# Fitting a nanobody to the helices of RhaS

How can one binder cover exposed hydrophobic side chains while also accommodating the glutamines, arginines and backbone groups beside them? That is the problem posed by this largely helical site on RhaS, an HTH-type transcriptional activator from Paracoccaceae.

Target sequence: MADFAAKLGVTPTHLTRVCKTACGFTAAELLTQHSLQRARRMLEDDGLKAVDIAKQLGFSTPAYFTRFIKTHASATPSELRNQAKAARLAAAR

Starting nanobody: EVQLVESGGGLVQAGGSLRLSCAASGSGSEPLLMGWYRQAPGKQRVVVASIFSSGLTRYSNSVKGRFTISRDNAKNTVYLQMNSLKPEDTAVYYCWLLDLDLGGYWGQGTQVTVSS

Co-folded model of the target and the binder:
């Protein structure tokens, strides 16, 4: 908690208030979205296989990683990769 | 390091609309969470709306149905479309972002004044 509070730029006491009042999300939701953001960034790299991304992010199995992506991005890892790559190309224009 | 530049504030009649913009620079990557807070005279700074890089949004109850938050991840820019404005929406609106590697950052604020 203190380490997470430091990353948010707040004191541990303020973290509860920040998570509830400042952004409208729980700490668990913040961590979930952080993992999703990291996954999306790693999926932009065609040289990284989804199974290896799952291991690097700490998922116990590739199946859990796939379920996580489906649950939180409404997409498979492959679909999310295509979305992330398309967004990168659009930004480059 | 990280800089936030707000624009779009001003004076508007009740029932009117304004669109706020905030561009973030110096983050190096897209911020995890961006959003808007407001501070009315003599009151605490409170959240108005927030949006994750995934597009997931949350709104305070006082603005649901009237305000829409959006972001352009390629430009690290967040927008707040404010419709059906009321005098109680009068406040300084602060852009805010959270990057879990760099921390949280605030803009300097832009004044929104809604006349009756």

All structures here are modelled, and every effect on binding is calculated rather than measured.

Initially, the nanobody's CDR1 and CDR2 loops surround target Phe25, Gln33 and Gln37, while framework residues meet the target loop at Ala22 and Cys23. Each mutant is built on the running best and compared with it.

## L102I

Does moving a side-chain branch in CDR3 matter? With L102I, predicted affinity is essentially unchanged. Neither residue holds a steady contact with the target. Binder Ser50 gains packing against target Phe25, but the starting design remains the running best.

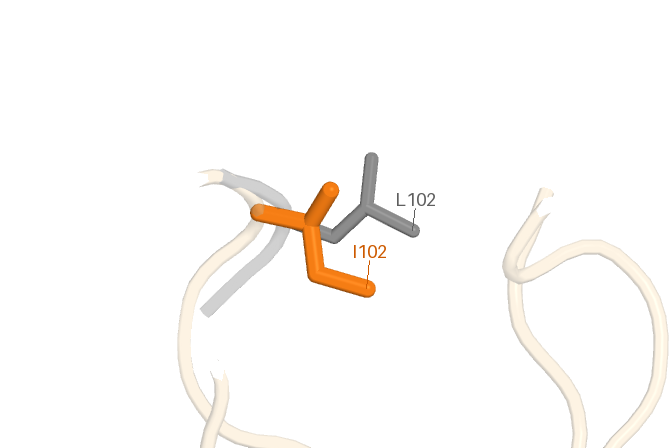
L102I has no target residue near enough to draw; close-ups show old side chains in gray, new ones in orange and target residues in blue. Only one of the repeated predictions is pictured each time, with dashes for its possible hydrogen bonds; some don't hold up in repeat predictions, and the text doesn't count them.

## S54T

What does an extra methyl group do in CDR2? S54T makes predicted binding weaker. The serine hydrogen-bonds to target Gln33. Branching may disturb that bond, but the mutant cannot be placed reliably, so the cause is uncertain.

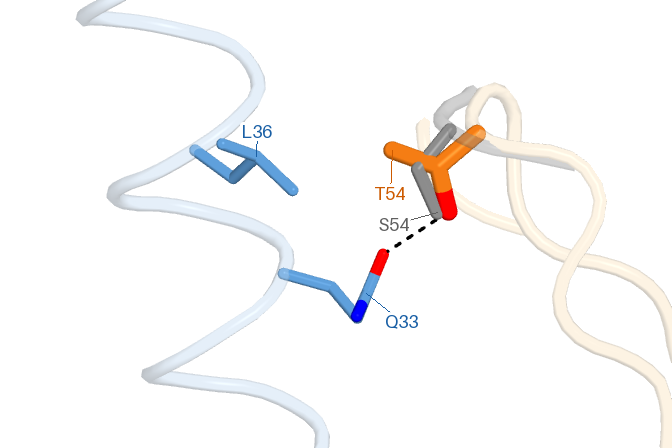
S54T beside target Gln33 and Leu36.

## T57A

What if a nearby threonine is trimmed? T57A is predicted to be harmless, without a gain, and is not kept. Both residues only graze target Phe25.

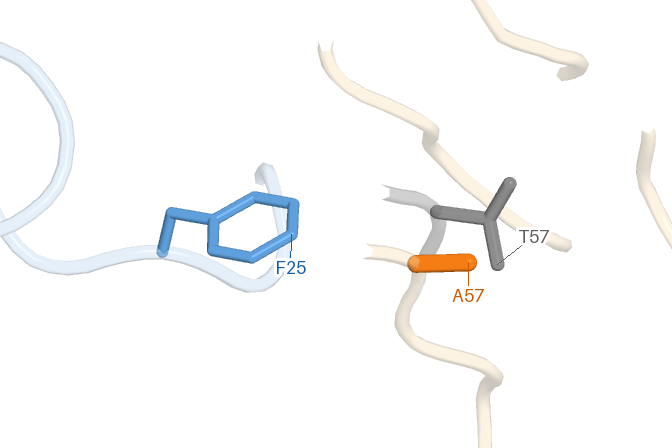
T57A beside target Phe25.

## E30S, L32F and L33P

How does CDR1 respond to E30S, L32F and L33P together? The modelled interface deteriorates sharply. Originally, binder Glu30 forms a salt bridge with target Arg40, Leu32 lies against target Gln33, His34 and Gln37, and Leu33 covers target Cys23 and Phe25. The mutant has no dependable placement, and no single substitution can be blamed.

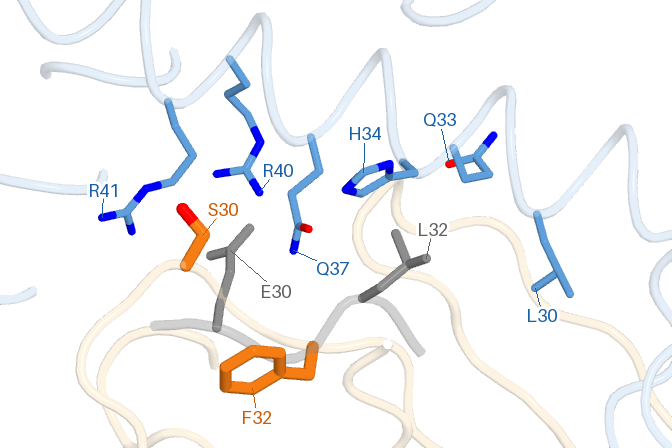
L32F and E30S, overlaid on the earlier pose, with target Leu30, Gln33, His34, Gln37, Arg40 and Arg41.

## P31N, S50T and S53N

What follows from combining P31N in CDR1 with S50T and S53N in CDR2? Predicted affinity is much lower. Beforehand, binder Pro31 skims target Gln37, Ser53 hydrogen-bonds to that glutamine, and Ser50 bonds to the backbone of target Cys23. The new arrangement is too uncertain to show which contacts survive.

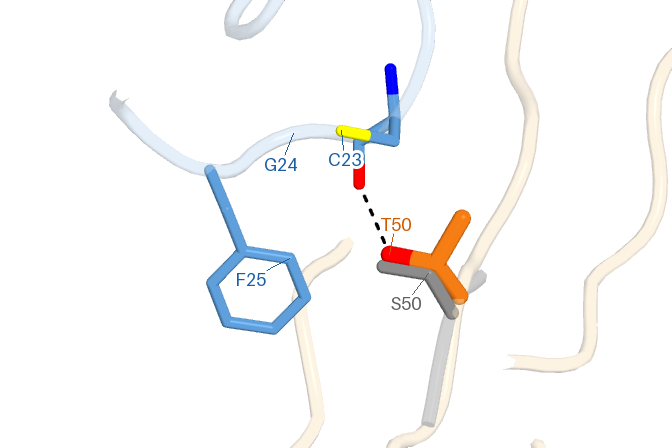
S50T with target Cys23, Gly24 and Phe25.

## E30A, F52Y and S54T

How do E30A, F52Y and S54T fare together? The modelled interaction gets far weaker, with no trustworthy binding geometry. Alanine cannot keep the salt bridge to target Arg40, and tyrosine adds a hydroxyl to a ring nestled among target Phe25, Leu30 and Gln33. Either may compound the harm predicted for S54T alone.

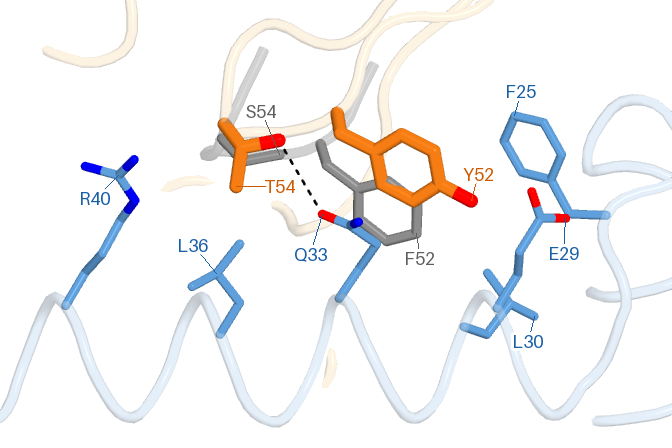
F52Y and S54T with target Phe25, Glu29, Leu30, Gln33, Leu36 and Arg40.

## S50G, S53R and S54F

What happens when S50G, S53R and S54F replace the CDR2 serines? Predicted binding is stronger, and this mutant becomes the running best.

The serines' hydrogen bonds to target Cys23, Gln37 and Gln33 disappear. Binder Gly50 only brushes the target loop, while Arg53 lies along target Gln37 and Arg40, despite the like charge. Binder Phe54 reaches target Leu36, Arg40, Ala73 and Leu80. Covering this mostly nonpolar patch plausibly outweighs the lost bonds, although this mutant alone cannot divide the credit.

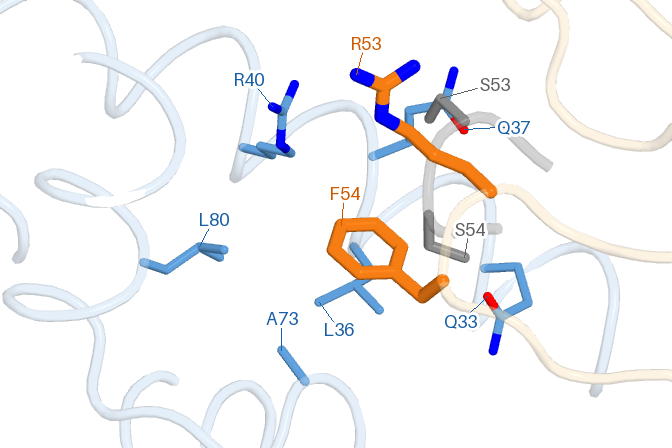
S54F and S53R with target Gln33, Leu36, Gln37, Arg40, Ala73 and Leu80.

## L102I with the new CDR2

How does L102I behave in this background? It is now predicted to be harmful. Neither side chain steadily touches the target, yet binder Pro31 loses a backbone hydrogen bond to target Gln37, and binder Leu100 loses packing against target Gln37 and Arg41. The effect may be indirect, through loop shape.

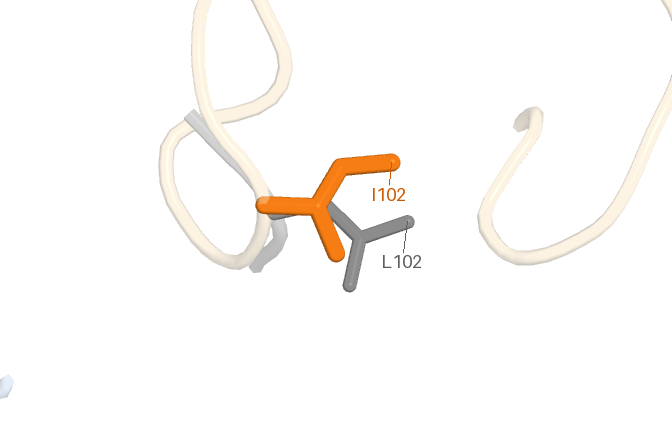
L102I, with no target residue within drawing distance.

## T57A with the new CDR2

And what does T57A do here? The modelled interface improves, so the substitution is carried forward. Alanine, like threonine, makes only glancing contact with target Phe25, which leaves the gain unexplained.

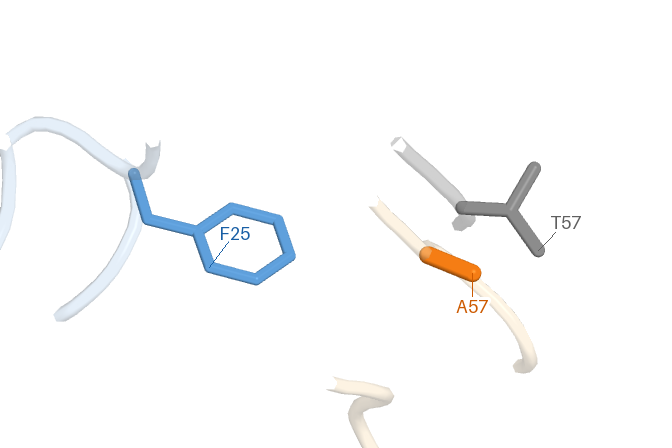
T57A near target Phe25.

## G103E

What comes of giving a CDR3 glycine an acidic side chain? Predicted affinity is higher with G103E, which joins the running best. Glycine has no steady contact, and glutamate only just reaches target His14. Its neighbour Leu102, however, now packs against target Leu8 and Val10 and makes a backbone hydrogen bond to His14.

Binder Leu32 loses contact with target Gln37, and binder Asp101 loses a salt bridge to target Arg41. A reseated CDR3 may more than repay these losses.

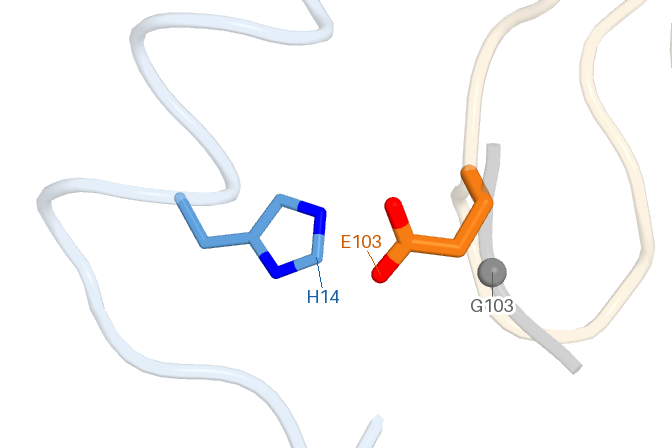
G103E beside target His14.

## E30R

Does reversing a CDR1 charge matter? E30R leaves predicted binding about the same and is not kept. By now the glutamate rests against target Gln37 without its original salt bridge. Arginine instead lies against target Arg41, where packing may offset repulsion.

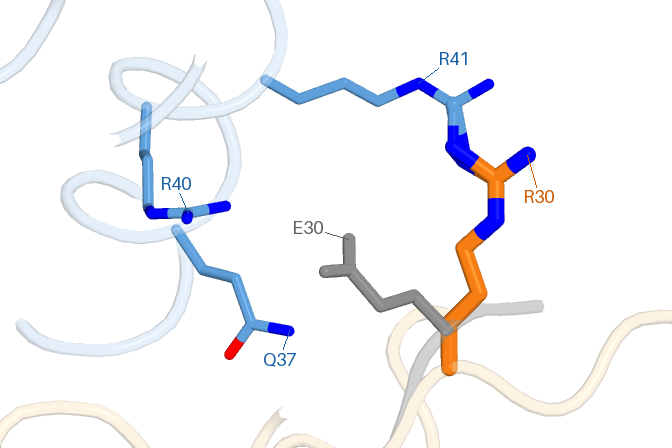
E30R with target Gln37, Arg40 and Arg41.

## R53S

What if binder position 53 returns to serine? With R53S, the modelled interaction holds steady, and the running best keeps arginine. Serine exchanges packing against target Gln37 and Arg40 for hydrogen bonds to both, and removes the like-charge pairing. The arginine therefore seems dispensable.

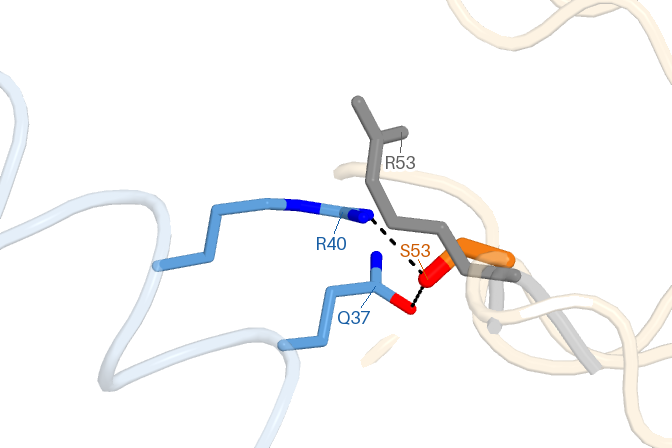
R53S with target Gln37 and Arg40.

## L32F

How does L32F fare on its own? Predicted binding is weaker. The ring retains leucine's contacts with target Gln33 and His34 and adds target Leu30. However, binder Arg53 parts from target Arg40, and binder Phe54 trades target Ala73 for Gln37, suggesting that extra bulk in CDR1 unsettles CDR2.

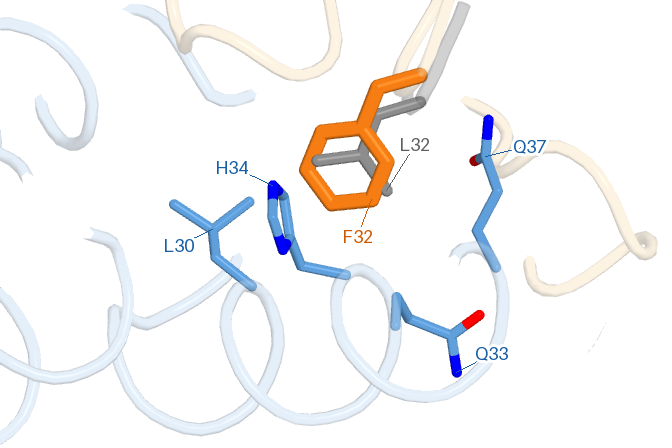
L32F with target Leu30, Gln33 and His34.

## L32N

What about a polar residue in the same place? With L32N, the modelled interface deteriorates greatly. Asparagine touches target Gln37 instead of Gln33 and His34. Taken with the phenylalanine result, this suggests that both leucine's size and its nonpolar surface matter.

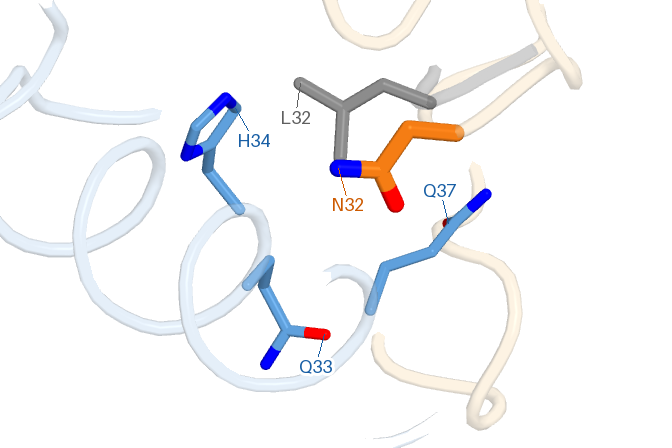
L32N with target Gln33, His34 and Gln37.

## E30K, G50S and L56D

What is the joint effect of E30K, G50S and L56D? Predicted affinity is far lower, and the nanobody shifts on the target. Binder Lys30 lies against like-charged target Arg41 rather than Gln37, while Ser50 restores the hydrogen bond to the backbone of target Cys23. Binder Asp56 keeps leucine's contact with target Phe25 but loses target Gln33. A carboxylate against an aromatic ring may be costly, though the three effects cannot be separated.

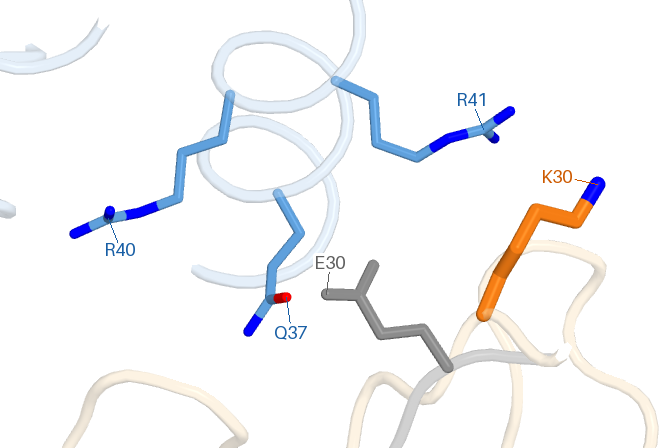
E30K with target Gln37, Arg40 and Arg41.

## F54L

Can leucine stand in for the ring at binder position 54? The modelled interaction gets weaker with F54L. Leucine still meets target Leu36 and Arg40 but no longer reaches Ala73 or Leu80. This supports the inference that phenylalanine contributes through a reach that serine, threonine and leucine lack.

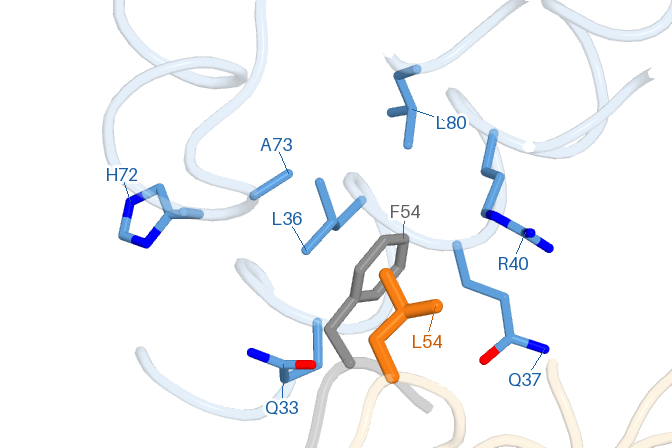
F54L with target Gln33, Leu36, Gln37, Arg40, His72, Ala73 and Leu80.

## What this target wants from a binder

The overall best design carries S50G, S53R, S54F, T57A and G103E, and its predicted binding is far stronger than the starting nanobody's.

Final sequence: EVQLVESGGGLVQAGGSLRLSCAASGSGSEPLLMGWYRQAPGKQRVVVAGIFRFGLARYSNSVKGRFTISRDNAKNTVYLQMNSLKPEDTAVYYCWLLDLDLEGYWGQGTQVTVSS

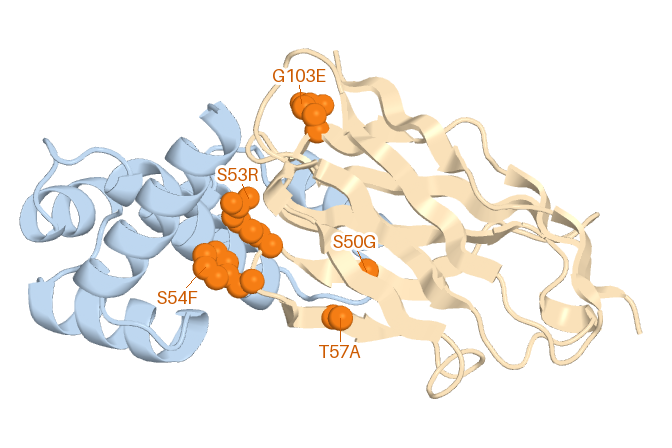
The final complex, with the target pale blue, the binder pale orange and side chains that differ from the start as orange spheres.

The predictions favor well-fitted hydrophobic side chains, most clearly phenylalanine at binder position 54, spanning target Leu36, Arg40, Ala73 and Leu80, and leucine at 32, against target Gln33 and His34. Binder Leu33, Phe52 and Leu56 surround target Phe25, although none is tested alone. Binder Arg58, never varied, adds a salt bridge to target Glu29.

In CDR3, the predictions favor Glu103, with Leu102 against target Leu8 and Val10. Binder Ala57 is favored only after the other CDR2 substitutions, so a neutral result deserves retesting when its surroundings change. Binder positions 30 and 53 are more permissive, accepting glutamate or arginine and arginine or serine, respectively.

The predictions argue against shrinking binder Phe54, making Leu32 bulkier or polar, and using isoleucine at 102 once CDR2 is remodelled. They also suggest caution with combined substitutions that disturb the nonpolar cover over target Phe25.